Target, the copper chaperone PCu(A)C: MKRLSLAATLIGFGLLAACSSPVPEGESALEVSDAYIVMPAGGQGIASGGMVVKVRGADEMLVGATTDAADSVEIHTMSMEDGVMRMRQVESLPVTEKEPLVLKRGGNHLMFFGFDKSLAVGDSADVVLTFSNGQGKEQMLVTTAQIIGQAD

Starting design, a 90-residue minibinder: VKKKLDSSEMVKFMRKDFEKILKEIRKKAKTKKQKKKLDELEEMLKTEDGVFDFMDLVWYLAKKKFGGKITEVDTNKDKFYLYYYVKSEQ

In silico complex, binder last:
Amino acid sequence: MKRLSLAATLIGFGLLAACSSPVPEGESALEVSDAYIVMPAGGQGIASGGMVVKVRGADEMLVGATTDAADSVEIHTMSMEDGVMRMRQVESLPVTEKEPLVLKRGGNHLMFFGFDKSLAVGDSADVVLTFSNGQGKEQMLVTTAQIIGQAD
Amino acid sequence: VKKKLDSSEMVKFMRKDFEKILKEIRKKAKTKKQKKKLDELEEMLKTEDGVFDFMDLVWYLAKKKFGGKITEVDTNKDKFYLYYYVKSEQ
């Protein structure tokens, strides 16, 4: 019955909206958006990038990243301490419902070493992110990072 | 003391430190290639993204190329690595 199919479609739409509601206890729903890599000005094959990571449900930790566009990826922090800007490599960064993880230059960010010289502004690269719940469960997400030019 | 800074304020602090370091290295630069490298590094500091690229370069030089046991890089300390980078220019 086509009228029953239309009602099922509306119920399905409502269920999709409800699926953005609470996550089962102990579970996590991760979302990654706005991923980018800034083309480096220097010749050392070093690039920086960022993204926004949100989670619903239990806390997660970003514990790694890989891409075919680079030999390795590091997770870094930036801070001002006693009038000095300081950069550190870290093993993980937390993601919570209350505090989404924002990766960007000047804050927490990704560094890409051995960056693929054949890539240009307007290209994209897939980045594989690894998350850990701190209890032995890992999950991987793939996001597409846009390769962008430097602001002048 | 930790503060929450916007990107523009962070860049101003980093640029000031890096410019001071480059001025000190330039006093000791002797060759055309060394002076050209310094010109390139100074040009890098003219934009926000360039200042961040400069910080990334300092990390690479200190941690990966010349160092190995450091856990952090400060904007006011790494003139030896930058000096060596300039002096080793091909």

The site lies mainly on the target's β-strands. It combines a methionine-rich patch (Met78, Met80, Met85, Met87), further nonpolar surface (Ile46, Met111, Phe113) and charged residues (Glu74, Arg86, Arg88, Arg105). The binder meets it chiefly through helix 1, helix 3 and a following loop. All structures and binding outcomes here are computed predictions, not assay results. Each step modifies the parent, the best design so far. Replaced residues belong to the binder, and their contact partners to the target.

Step 1 combines M10A, G50Y, F52E and W59F. Met10 touches target Met85 and Gly106, Gly50 grazes Gln150, Phe52 meets Arg105 and Gly106, and Trp59 hydrogen-bonds to Glu74 amid extensive packing. Relative to the parent, the predicted interaction is far weaker. No reliable pose emerges, so contacts cannot identify the cause.

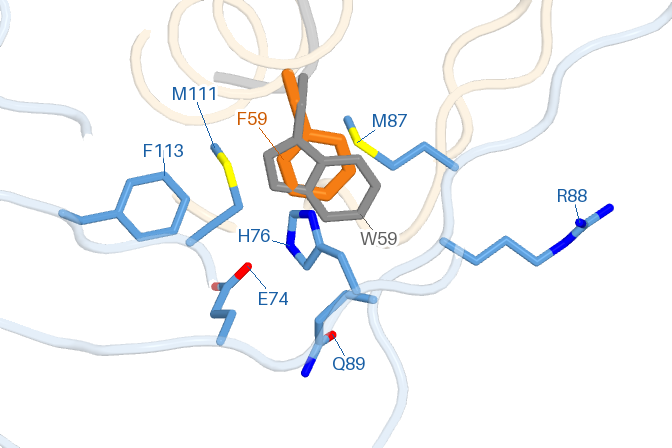
W59F among target Glu74, His76, Met87 and Phe113, with the old side chain gray, the new orange and target residues blue. In every panel, a dashed line is a polar contact in that particular model; some don't hold up in repeat predictions, and the text doesn't count them.

Step 2 makes M10Q in helix 1, beside target Met85 and Gly106, and T71K in the loop, where threonine brushes Met87 through Gln89. The pair likely wins on predicted binding and becomes the parent. Gln10 keeps its packing and hydrogen-bonds to the Gly106 backbone, while Lys71 pairs backbones with Gln89. Either bond may contribute.

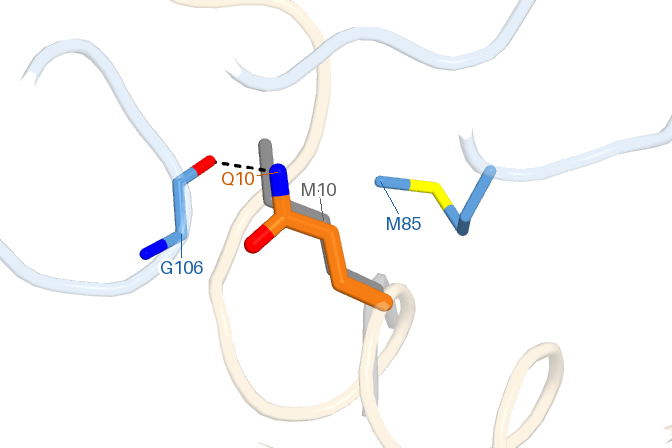
M10Q beside target Met85 and Gly106.

Step 3 combines F13M, D49N, G50S and V73A. Phe13 rests on target Met80, Asp49 salt-bridges Arg105, Gly50 grazes Gln150, and Val73 pairs backbones with Met87. The modelled grip loosens greatly. The pose shifts, and although Ala73 keeps its backbone bond, Met13 has no steady contact and neutral Asn49 cannot form the salt bridge. Both losses plausibly matter.

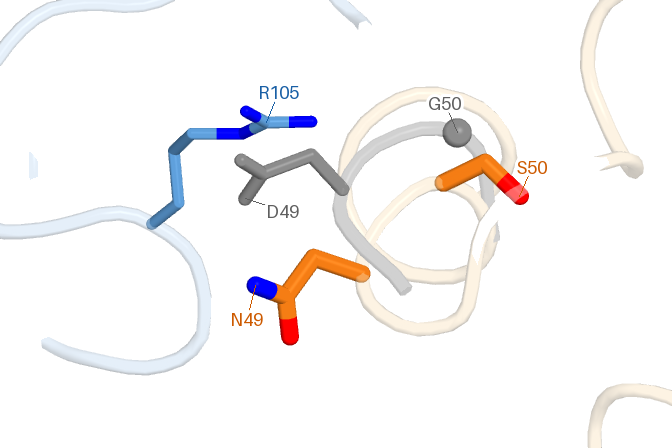
D49N and G50S near target Arg105, with the old binder overlaid on the new pose.

Step 4 makes S7E, at a position without steady contact, and W59Y in helix 3, where tryptophan bonds to target Glu74 and touches His76, Met87, Gln89, Met111 and Phe113. The net prediction is improved binding, and both are carried forward. Tyr59 keeps all these partners except Gln89, while Glu7 remains unengaged. A smaller aromatic hydrogen-bond donor may fit better.

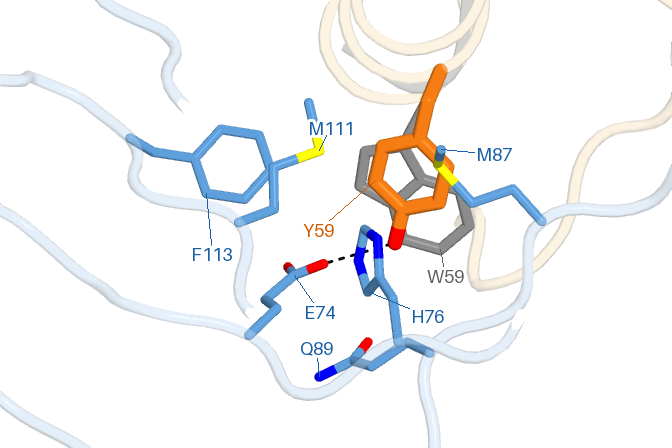
W59Y among target Glu74, His76, Met87, Met111 and Phe113.

Step 5 combines V1Q, K3I, D17V and D56L. Val1 grazes target Asp82, Lys3 touches Met80, Asp17 has no steady partner, and Asp56 bonds to Ser48 and salt-bridges Arg105. The set is predicted to enhance affinity and becomes the parent. Leu56 nestles against target Ala47, Ser48, Met87 and Met111, binder Val17 and Phe18 reach Met85, and positions 1 and 3 disengage. Exchanging carboxylates for hydrocarbon beside methionines probably outweighs the lost polar bonds, although no replacement is isolated.

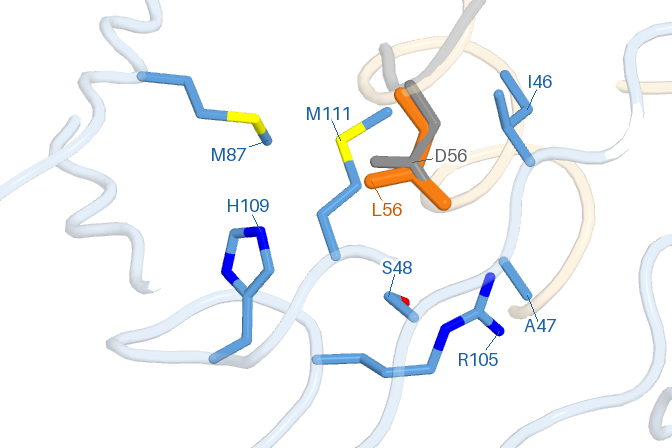
D56L among target Ala47, Ser48, Met87, Arg105 and Met111.

Step 6 makes F13Y and M55F. Phe13 touches target Met80, and Met55 in helix 3 lies against Met78, Met85 and Met87. The variant is predicted to bind far less strongly than the parent. Tyr13 turns to bond with the Gly83 backbone, Phe55 adds Arg86, and binder Gln10 leaves Gly106. The bulkier side chains may unseat helix 1.

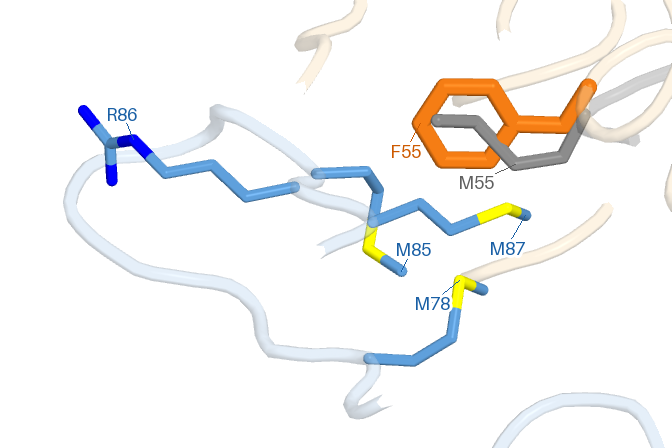
M55F among target Met78, Met85, Arg86 and Met87.

Step 7 pairs M55F, on the methionine patch, with Q90N at the unengaged C-terminus. The replacements make the computed interaction weaker. Asn90 stays free and Phe55 again adds target Arg86, but binder Tyr85 loses its bond to Gln44. A rigid ring may adapt to the patch less well than flexible methionine.

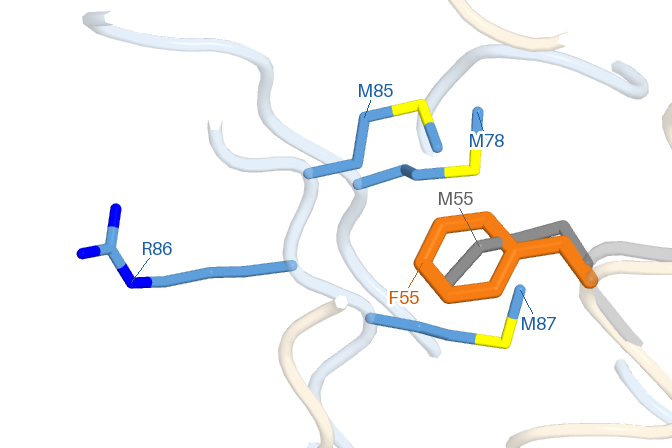
M55F beside target Met78, Met85, Arg86 and Met87.

Step 8 joins M55F to N76K, where the loop asparagine touches target Val84. Against the parent, the pair likely loses on predicted binding. Lys76 retains Val84, but binder Gln10 and Val17 lose their partners, again suggesting that the ring disturbs neighbouring packing.

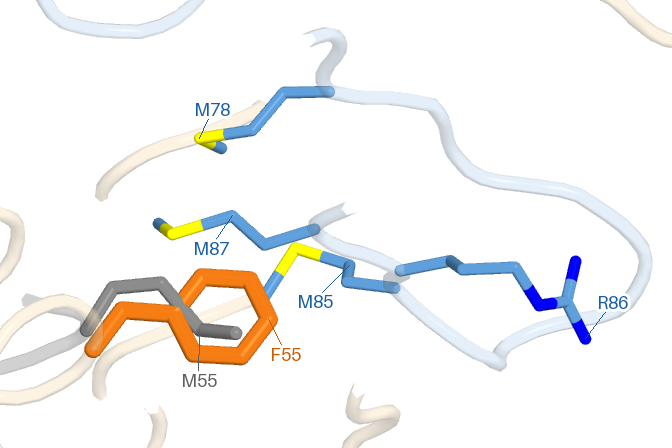
M55F against target Met78, Met85, Arg86 and Met87.

Step 9 combines E7M, D53E, E72D and Y85F. Glu7 is unengaged, Asp53 and Glu72 salt-bridge target Arg105 and Arg86 respectively, and Tyr85 in helix 4 bonds to Gln44. The predicted grip loosens. Met7 reaches Arg105 and Glu53 bonds to the Ala41 and Gly42 backbones, but both salt bridges and the Gln44 bond disappear. The gains apparently do not compensate, and conserving charge does not guarantee conserving a salt bridge.

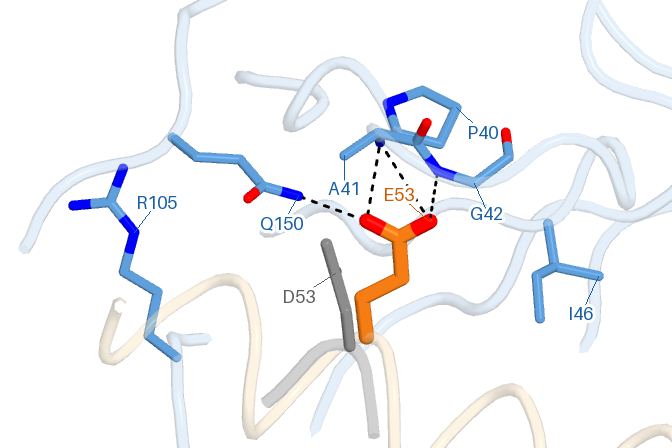
D53E near target Ala41, Gly42, Arg105 and Gln150.

Step 10 pairs M55F with T75S, where the loop threonine touches target Met85 and bonds to its backbone. The result is much poorer computed binding. Ser75 preserves those contacts, but binder Val17 and Phe18 come away from Met85. Losing threonine's methyl group may loosen the loop and compound an effect of Phe55.

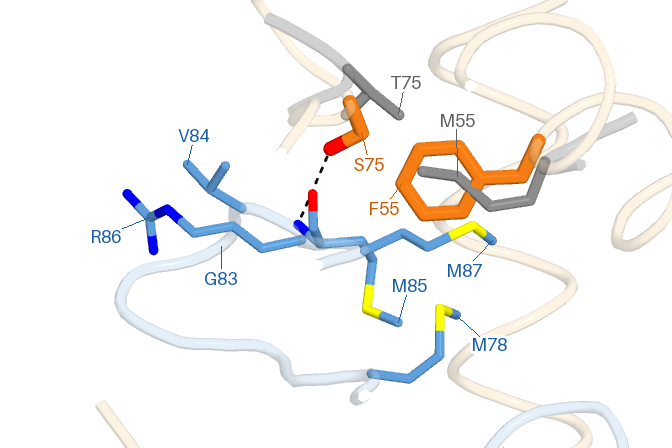
M55F and T75S around target Met78, Val84, Met85 and Met87.

Step 11 makes F13Y and M14L in helix 1, where Phe13 touches target Met80 and Met14 spans Met78 and Met85. The pair is predicted to reduce affinity. Tyr13 adds Met85 and a bond to Gly83, but Leu14 misses Met78, and binder Val17, Phe18 and Met55 lose Met85. The patch seems less well covered.

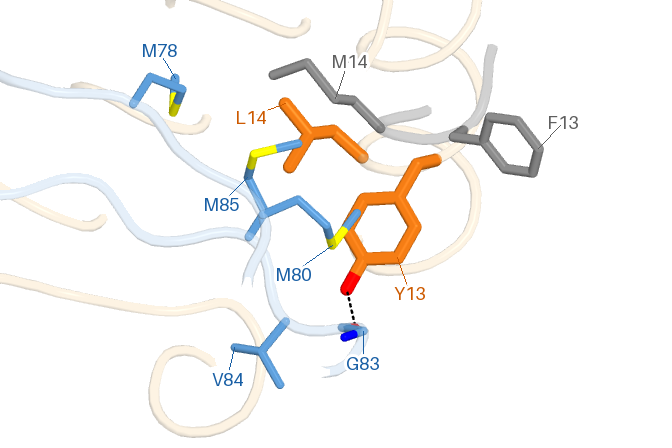
F13Y and M14L near target Met78, Met80, Gly83 and Met85.

Step 12 combines F13Y and T75S, whose original residues contact target Met80 and Met85 respectively. The variant is expected to bind far less strongly than the parent. Tyr13 trades Met80 for Gly83, binder Gln10 loses Gly106, and binder Met14 loses Met78, suggesting a displaced helix 1. Ser75 keeps threonine's contacts, leaving any role of its own unexplained.

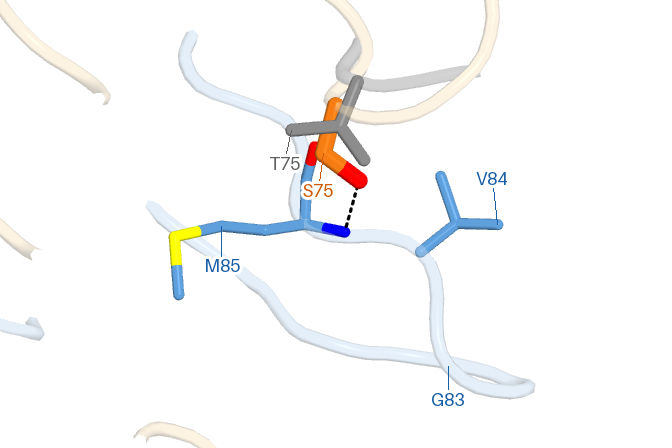
T75S beside target Gly83, Val84 and Met85.

Step 13 pairs M55F with I70V, at a loop position lacking steady contact. The modelled interaction is weaker than the parent's. Val70 only brushes target Gln89, and binder Leu56 loses Ala47. Every variant carrying Phe55 fares worse, which implicates the ring, although it is never tested alone.

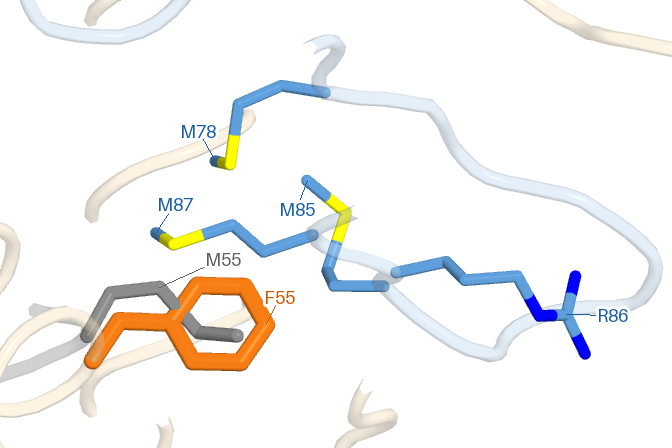
M55F with target Met78, Met85, Arg86 and Met87.

Step 14 combines Q10M, F13L, D49Y and E72D. Gln10 bonds to target Gly106, Phe13 touches Met80, and Asp49 and Glu72 salt-bridge Arg105 and Arg86 respectively. The set likely loses heavily on predicted binding. Asp72 bridges Arg86 and Arg88, but Met10 moves onto the methionine patch, Leu13 disengages, and Tyr49 merely leans on Arg105. As in step 3, losses at positions 13 and 49 are plausible causes.

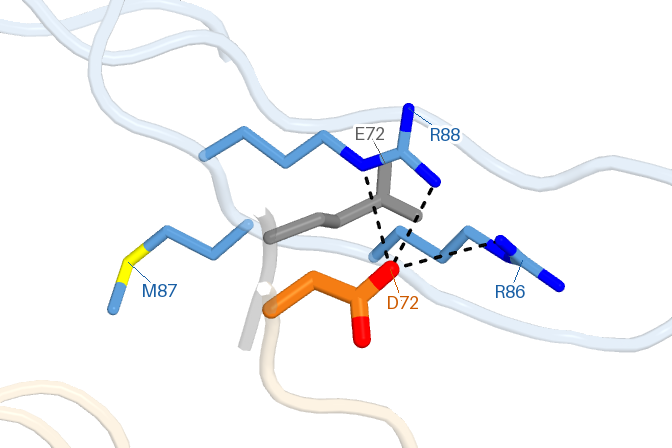
E72D beside target Arg86, Met87 and Arg88.

Step 15 makes E7W and M14F. Glu7 is unengaged, and Met14 touches target Met78 and Met85. The computed grip loosens sharply. Both rings reach Met80, and Phe14 gives up Met78, while binder Phe13 and Gln10 lose Met80 and Gly106 respectively. The added bulk probably displaces established contacts.

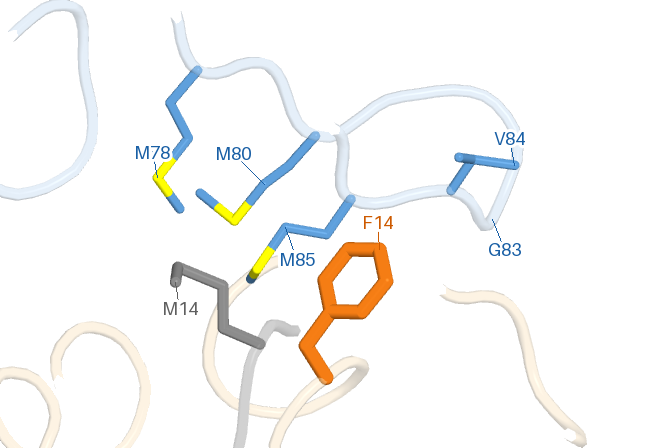
M14F among target Met78, Met80, Val84 and Met85.

Step 16 pairs L57F with E72D. Leu57 in helix 3 grazes target Gln44 and Ile46, and Glu72 lies against Arg86 and Arg88. The net prediction is poorer binding. Phe57 settles on Gln44, and Asp72 keeps the Arg86 salt bridge but exchanges Arg88 for Val84. The shorter acid may contribute, though the contacts give no clear explanation.

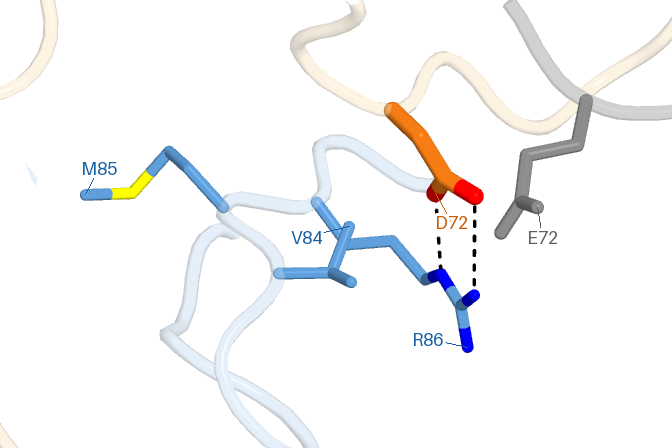
E72D near target Val84, Met85 and Arg86, with the old binder overlaid on the new pose.

Step 17 makes Y59R and Y60L. Tyr59 bonds to target Glu74 and His76 amid nonpolar packing, and Tyr60 covers Gln44, Ile46 and Phe113. The pair is predicted to reduce affinity greatly. Arg59 salt-bridges Glu74 and bonds to Gln89 but loses Phe113, while Leu60 loses Gln44. A charge pair apparently cannot substitute for the aromatic packing.

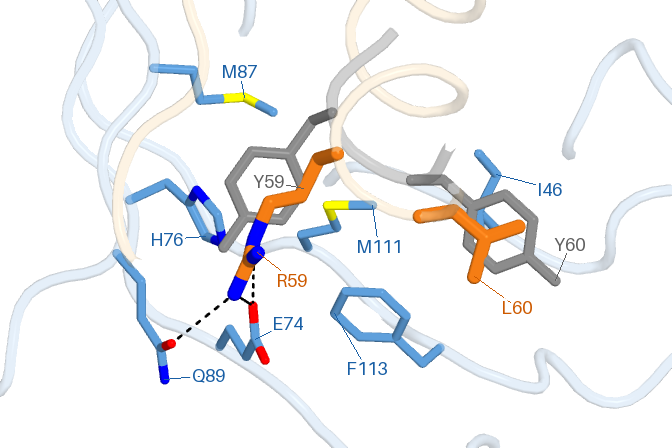
Y59R and Y60L among target Ile46, Glu74, His76, Gln89 and Phe113.

Step 18 makes L57N and K71Q. In the parent, Leu57 only skims target Gln44 and Ile46, and Lys71 skims Arg88. The variant is predicted to bind far less strongly. Asn57 remains marginal and Gln71 pairs backbones with Gln89, so local contacts do not explain the drop. Elsewhere, binder Gln10 and Phe13 lose Gly106 and Met80.

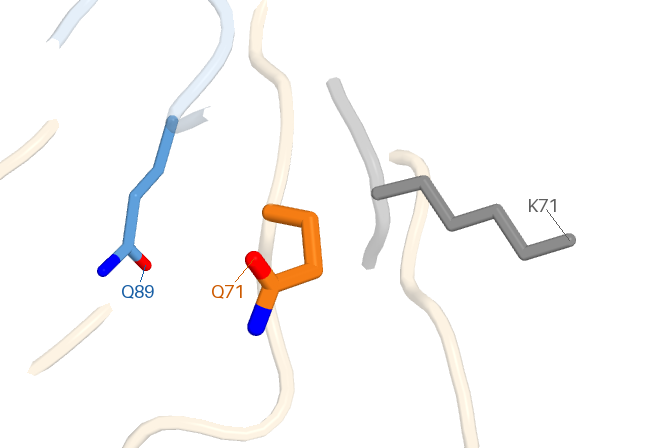
K71Q beside target Gln89.

The best design is that of step 5, carrying V1Q, K3I, S7E, M10Q, D17V, D56L, W59Y and T71K. It is predicted to bind far better than the start, with a confidently modelled interface.

Final design: QKIKLDESEQVKFMRKVFEKILKEIRKKAKTKKQKKKLDELEEMLKTEDGVFDFMLLVYYLAKKKFGGKIKEVDTNKDKFYLYYYVKSEQ

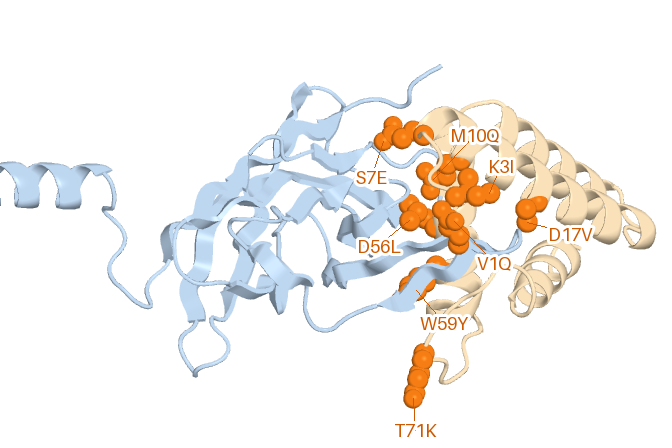
The final complex, with the target pale blue, the binder pale orange and side chains that differ from the start as orange spheres.

The predictions favor close nonpolar coverage of the target's methionines by binder Phe13, Met14, Val17, Phe18, Met55 and Leu56, with flexible side chains at 14 and 55. They favor aromatics at 59 and 60 over target Phe113, with Tyr59 also bonding to Glu74 and His76. Polar contacts complete the interface: binder Gln10 bonds to the Gly106 backbone, Asp49 and Asp53 pair with target Arg105, and Glu72 pairs with target Arg86. In the binder loop, Val73 and Thr75 make backbone bonds to target Met87 and Met85. Because replacements always come in groups, individual preferences remain inferences. With that caution, the predictions disfavor rings at 14 or 55, replacing Phe13 or Leu57, neutralizing Asp49, trimming Glu72 or Thr75, and removing the tyrosine pair at 59 and 60.